Researcher: The target is large ribosomal subunit protein eL18 from Nanoarchaeum equitans: MVKPTGPTDVNVRKLIRQLEKTKRPIFKYIAELLSKPKRRKKHFVVNLWKIEKHSNDGDTIIVPGKVLGSGELTKDVKVVALSFSQTALEKLKDKAIYLENFVEQAKDKKLPNTKILI

The starting minibinder is: HLSLLEKLKILFKAYKKRVKKYKKNKKVSIQDSKAEIMILAMKIKSKKDKKIARKIRRRAEKLMFEAQA

Predicted structure:
């Protein structure tokens, strides 16, 4: 069976459409990043230590991919991602926000302390 | 008729001004302006223009990183 190029997960395709409907450049850019072939998405895997290194208290960090649990995150930040490892969820607790939920909450907001980390 | 590269250069010039405003007032948003640059740069297909577009993308990332540091 020949698989289509780009994302095949129906939930990811729905999220991409959701992001594009916002008409916001930041969310349209995230949609473009999520549309890349799966082999390229392996470059969008981020551990907690990288989030700690590149964030400040009050930041919202968007990872257009998966967050893994290596390292510690002591900063008071929100971490938004497509998915999280179990270890990452245990360490992040309330800081972890799924991208599909974040988009609905934030589509009309200015997002002044928001960074895309890849 | 502006080419995609000419439009990208115009966007980058506007982005630089917005980064200067951000440095003075951290409540100013710069994420949408950077995202417009990134999206337009992805549309450029010409081999010559892609090289220039990659340089603009790198400069845009560097400017944001330095302003947020």
């Amino acid at each position: 069976m020949v698989k289509p190029t780009g994302p095949t997960d129906v939930n990811v395709r729905k999220l991409i459409r959701q992001l594009e409907k916002t008409k916001r450049p930041i969310f349209k850019y995230i949609a473009e990043l999520l549309s890349k072939p799966k082999r390229r998405k392996k470059h969008f895997v981020v551990n907690l230590w990288k989030i700690e290194k590149h964030s400040n208290d009050g930041d919202t960090i968007i990872v257009p991919g998966k967050v893994l649990g290596s390292g510690e995150l002591t900063k008071d930040v929100k971490v938004v991602a497509l998915s999280f490892s179990q270890t990452a969820l245990e360490k992040l607790k309330d800081k972890a926000i799924y991208l599909e939920n974040f988009v609905e909450q934030a589509k009309d907001k200015k997002l002044p302390n928001t960074k895309i980390l890849i | 008729h502006l080419s995609l590269l000419e439009k990208l250069k115009i966007l980058f010039k506007a982005y630089k001004k917005r980064v200067k405003k951000y440095k003075k007032n951290k409540k100013v948003s710069i994420q949408d302006s950077k995202a417009e640059i990134m999206i337009l740069a992805m549309k450029i297909k010409s081999k010559k223009d892609k090289k220039i577009a990659r340089k603009i993308r790198r400069r845009a990332e560097k400017l944001m990183f330095e302003a947020q540091a």

Modeller: Every structure and effect described here is a computed prediction, not a measurement.

Researcher: Would the binder changes Q31→L, S33→I, K34→Y and F65→Q make a stronger or a weaker candidate?

Modeller: Stronger, by prediction, so this becomes the incumbent, our best design so far. L31, on helix 2, gives up glutamine's hydrogen bond to the target's T114 backbone but packs against target I26, T114 and now L111. Binder Y34 grazes target Y29, while I33 and Q65 make no lasting contact. Binder Q68 gains hydrogen bonds to target T114 and K115, and binder S29 loses one to target K110. This step alone cannot assign credit.

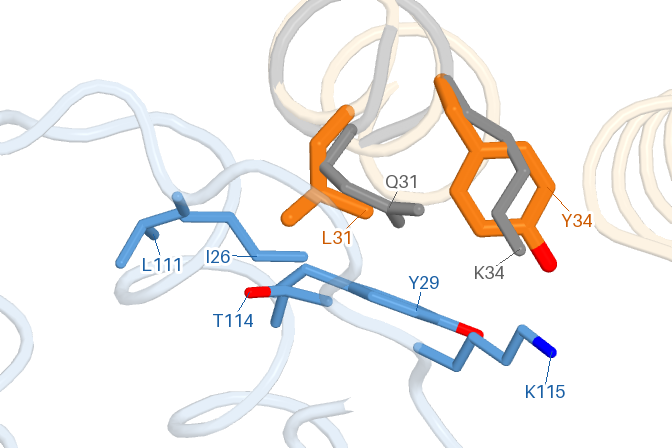
Q31→L and K34→Y, with old side chains gray, new ones orange, and target I26, Y29, L111, T114 and K115 blue. Only one of the repeated predictions is pictured each time, with dashes for its possible hydrogen bonds; some don't hold up in repeat predictions, and the text doesn't count them.

Researcher: Does the K27→E variant lose predicted affinity?

Modeller: No, it is predicted to gain affinity, and E27 is kept. The lysine in this binder loop had no steady partner, whereas glutamate brushes target K110. Charge attraction may help, though the contact is marginal.

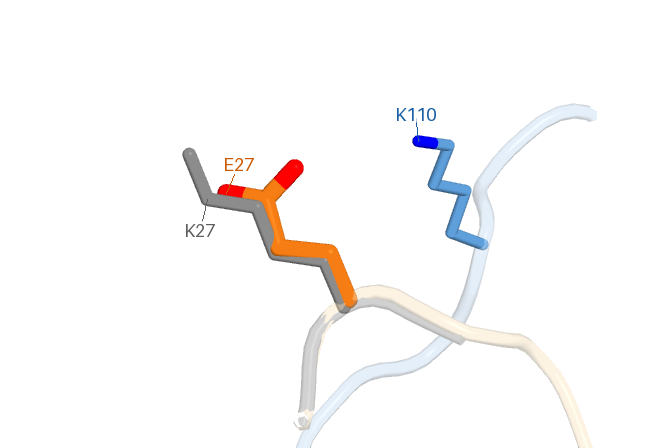
K27→E with target K110.

Researcher: Do D32→T, A35→I and Q68→V disrupt association?

Modeller: Yes, modelled association is severely disrupted, so the incumbent stays. Binder D32 had a salt bridge to target R24 and a hydrogen bond to the I26 backbone. Binder A35 sat against target P25, I26 and Y29, and Q68 bonded to target T114 and K115. Lost polar bonds or crowding could be responsible, but the variant cannot be placed reliably.

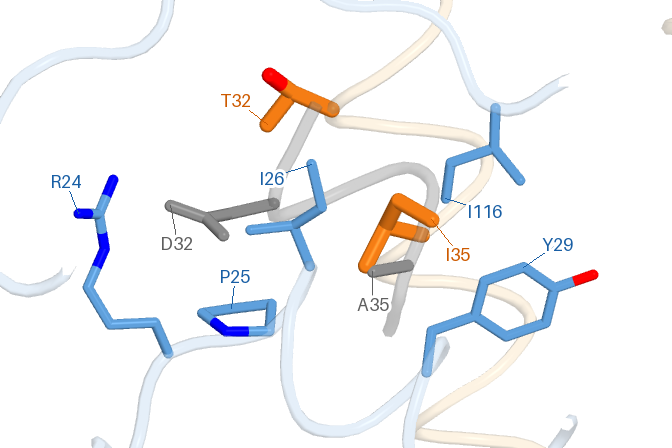
A35→I and D32→T with target R24, P25, I26 and Y29.

Researcher: Rate K26→P, E27→K, D32→E and M38→Q as a modification.

Modeller: Very harmful, the prediction says, and none is kept. Binder E32 retains aspartate's bonds, Q38 still meets target Y29, and P26 has no steady contact. Binder A35 loses target Y29, and Q68 loses its hydrogen bond to target K115. Undoing the helpful E27 probably contributes, but the changes are not separated.

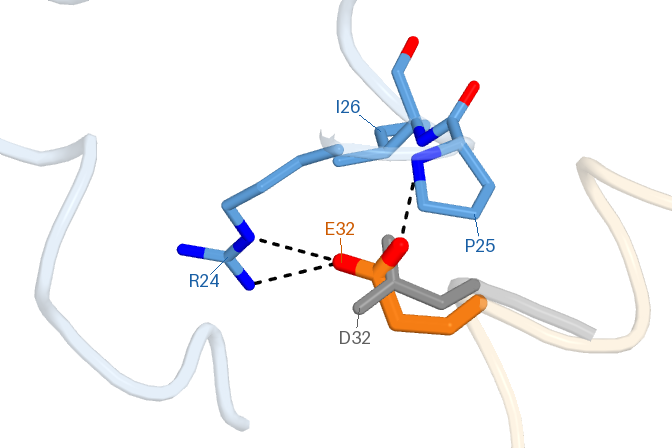
D32→E with target R24, P25 and I26.

Researcher: Would E27→L make a stronger or a weaker candidate?

Modeller: Neither; its predicted binding is about equivalent, so E27 stays. Leucine loses the faint contact with target K110 at no evident cost. The earlier gain may therefore owe more to removing lysine's positive charge than to adding a negative one.

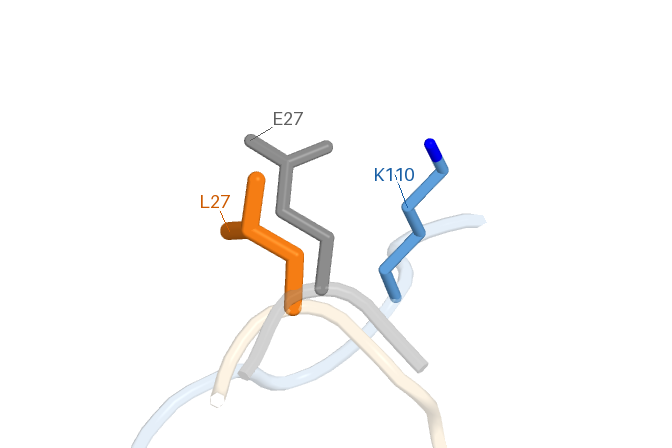
E27→L with target K110.

Researcher: Does L31→Q cost predicted affinity?

Modeller: Yes, a great deal of computed affinity is lost, and L31 stays. Leucine lay against target I26, L111 and T114, while the glutamine variant has no dependable placement. This isolates one change from the first step and suggests that the largely nonpolar patch prefers a hydrophobic partner.

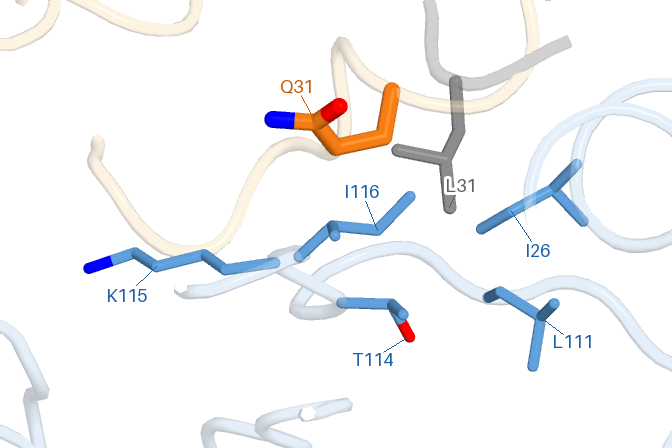
L31→Q with target I26, L111 and T114.

Researcher: Do Y15→F, E27→I, L31→Q and Y34→K disrupt association?

Modeller: Yes, it is predicted to suffer badly, and the incumbent stands. Here Q31 regains its hydrogen bond to the target's T114 backbone but loses L111. Binder positions 34, 35 and 42 all let go of target Y29. F15 has no steady contact, and I27 only skims target K110 and P112. New hydrogen bonds from binder Y22 and S29 apparently cannot replace the lost packing.

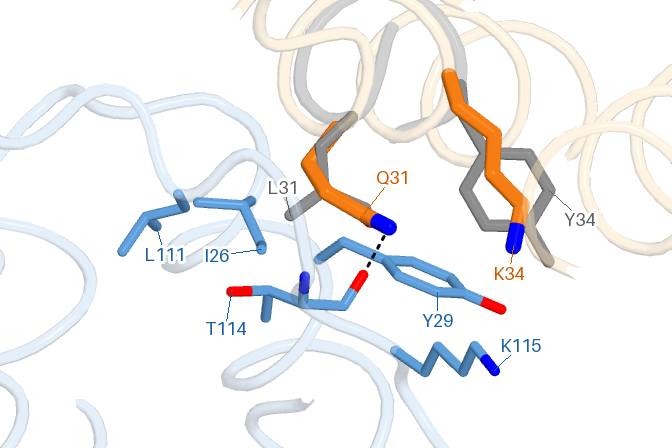
L31→Q and Y34→K with target I26, Y29, L111 and T114.

Researcher: How would you rate M38→W?

Modeller: Harmful in this design, according to the prediction, so it is not adopted. Tryptophan keeps methionine's contact with target Y29 and reaches target E32, and binder K26 gains a backbone hydrogen bond with target N113. However, binder L31 loses target L111, and I39 loses target K28 and Y29. The large ring may unsettle the surrounding packing.

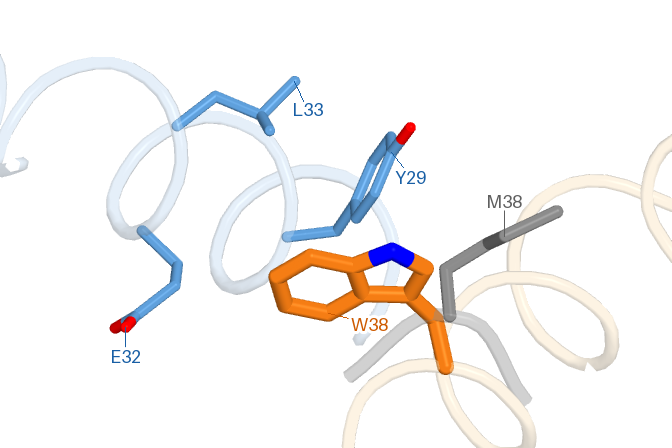
M38→W with target Y29, E32 and L33.

Researcher: Would A35→M be a stronger or a weaker candidate?

Modeller: Far weaker, as modelled, so alanine stays. Methionine touches the same target residues, P25, I26 and Y29, but the binder sits differently. A small side chain probably lets helix 2 lie close to this surface.

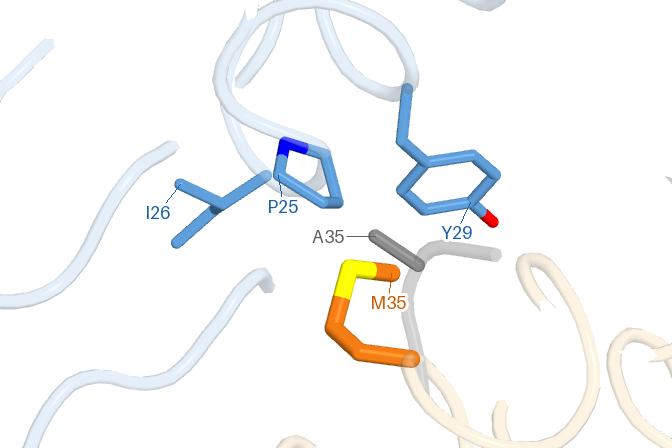
A35→M with target P25, I26 and Y29.

Researcher: Does the variant with E36→W, I39→R, M42→W and Q68→H lose predicted affinity?

Modeller: Yes, the predicted loss is large, and it is discarded. W36 still meets target P25. R39 forms a salt bridge with target E32 but gives up isoleucine's packing on target P25 and K28. W42 leaves target Y29 and E32, and H68 trades target T114 and K115 for N113. The binder shifts, perhaps to accommodate the added bulk.

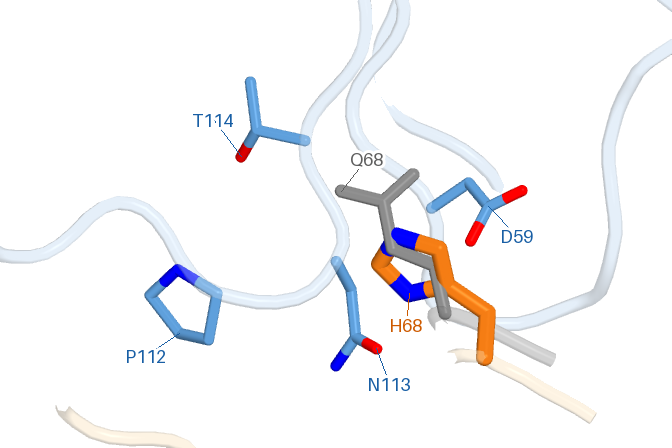
Q68→H with target P112, N113 and T114, the old binder overlaid on the new pose.

Researcher: Do I10→K, V28→I and M64→L disrupt association?

Modeller: No, computed association is slightly promoted, making this the incumbent. None of these positions holds a steady target contact before or after, and binder Q68 loses its hydrogen bond to target K115. The contacts do not explain the small gain.

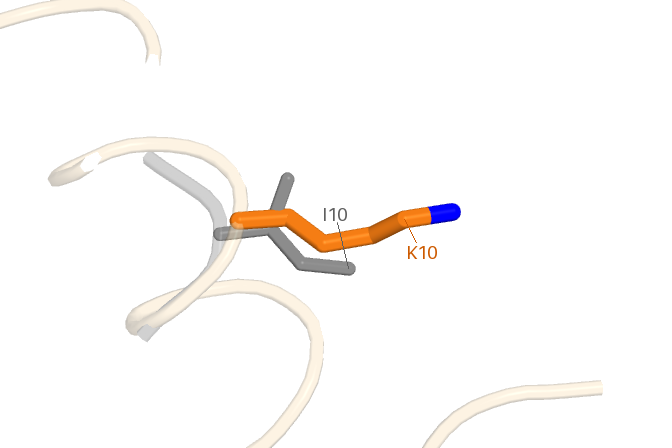
I10→K, with no target residue near enough to draw.

Researcher: Rate L31→S, D32→S and M38→S together.

Modeller: They are expected to be very harmful, and are dropped. The binder shifts, and S31 moves from leucine's patch to target K115 and I116. S32 lacks aspartate's bonds to target R24 and I26. S38 still meets target Y29, but binder A35, I39 and M42 no longer do. Small, neutral serines probably supply neither the packing nor the charge this site favors.

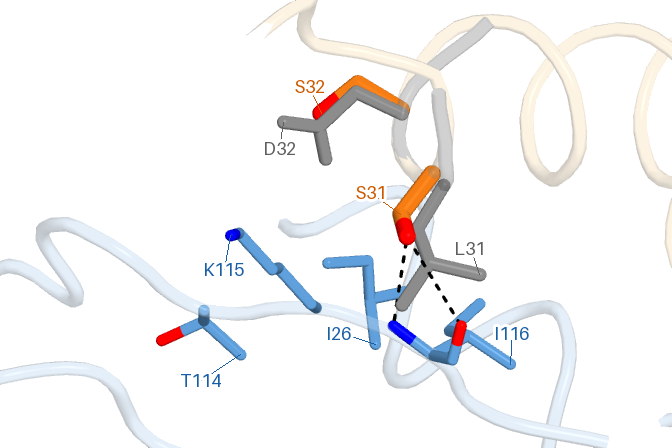
L31→S and D32→S with target I26, T114, K115 and I116, the old binder overlaid on the new pose.

Researcher: On the present incumbent, would M38→W make a stronger or a weaker candidate?

Modeller: Stronger, the prediction indicates, and it is carried forward. Tryptophan again spans target Y29 and E32, and binder K26 again bonds to target N113. This time binder L31 gains target I116 and I39 keeps target K28, although I39 and M42 lose target Y29 and Q68 loses its bond to target T114. Only I10→K, V28→I and M64→L distinguish the two backgrounds, so tryptophan's value seems to depend on residues with little direct contact.

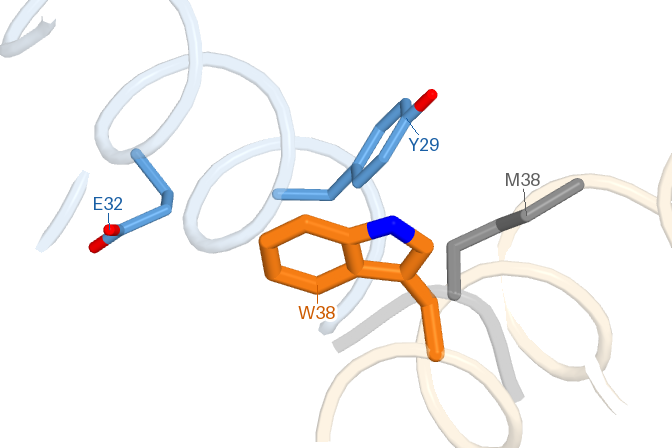
M38→W with target Y29 and E32.

Researcher: Do D32→L, Y34→V and Q68→T cost predicted affinity?

Modeller: Yes, modelled affinity falls sharply, and the incumbent holds. Leucine cannot make D32's side-chain bonds to target R24 and I26. Valine removes the Y34 ring, which by now rests on target Y29 and I118, and threonine shortens a residue that bonded to target K115 and I116. No trustworthy arrangement emerges, so the blame cannot be divided.

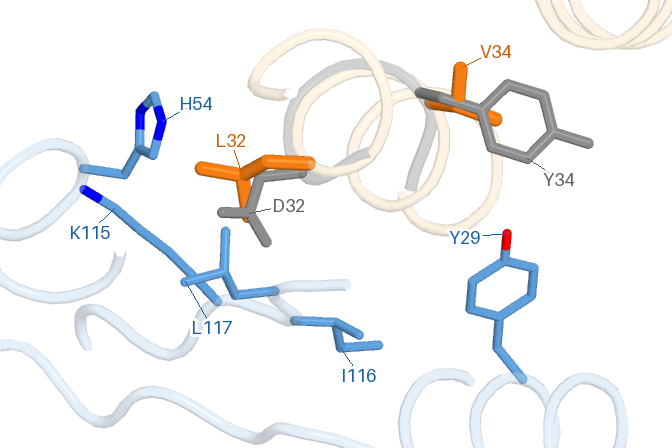
D32→L and Y34→V with target Y29, H54, K115 and I116, the old binder overlaid on the new pose.

Researcher: Do I28→V, W38→M, L64→Q and Q65→F disrupt association?

Modeller: Yes, predicted association is weakened, and they are not kept. On helix 3, light contacts give way to Q64 bonding to the target's I116 backbone and F65 lying against target H54, K115 and L117. But the binder shifts: position 38 loses target E32, position 28 its faint touch on target L111, L31 its packing on target I116, and K26 its bond to target N113. The new contacts may come at the expense of more useful ones.

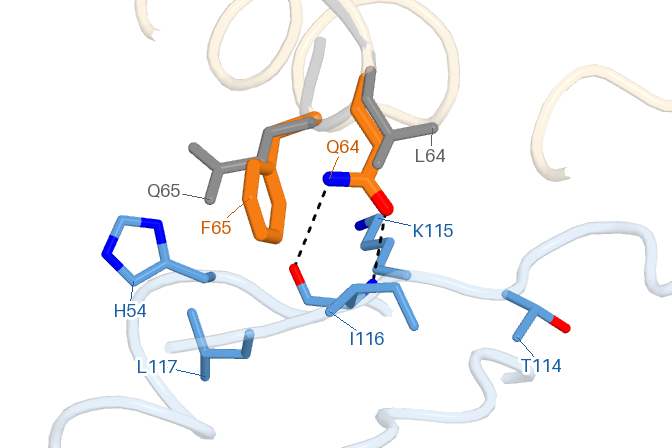
Q65→F and L64→Q with target H54, K115, I116 and L117, the old binder overlaid on the new pose.

Researcher: Which design is best overall?

Modeller: The incumbent, carrying I10→K, K27→E, V28→I, Q31→L, S33→I, K34→Y, M38→W, M64→L and F65→Q. It is predicted to be far better than the start, with a confidently modelled interface: HLSLLEKLKKLFKAYKKRVKKYKKNKEISILDIYAEIWILAMKIKSKKDKKIARKIRRRAEKLLQEAQA

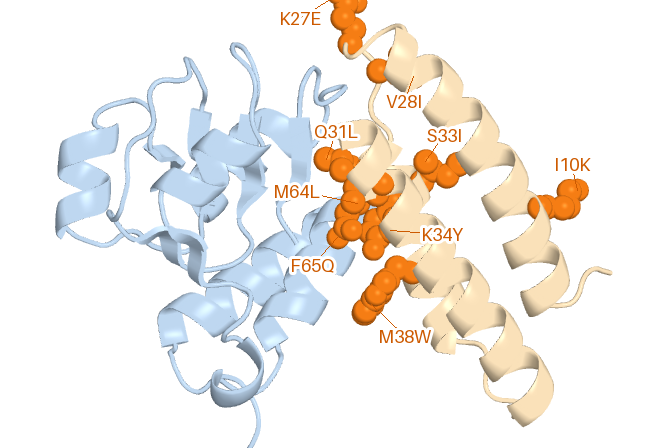
The final complex, with the target pale blue, the binder pale orange, and side chains that differ from the start as orange spheres.

Researcher: What does this target want from a binder?

Modeller: The predictions favor an interface carried by helix 2. The clearest evidence supports a hydrophobic leucine at binder position 31, against target I26, T114 and I116, and a small alanine at 35, against target P25, I26 and Y29. They also favor keeping aspartate at 32 for target R24 and the I26 backbone, and glutamine at 68 beside target K115, though neither is changed alone. Aromatic residues at binder 34 and 38 meet target Y29, but tyrosine's contribution is not isolated, and tryptophan helps in only one of two backgrounds.

They disfavor lysine at binder 27, polar residues at 31 and bulk at 35. Extra hydrogen bonds or salt bridges elsewhere do not appear to rescue a design that loses this central fit.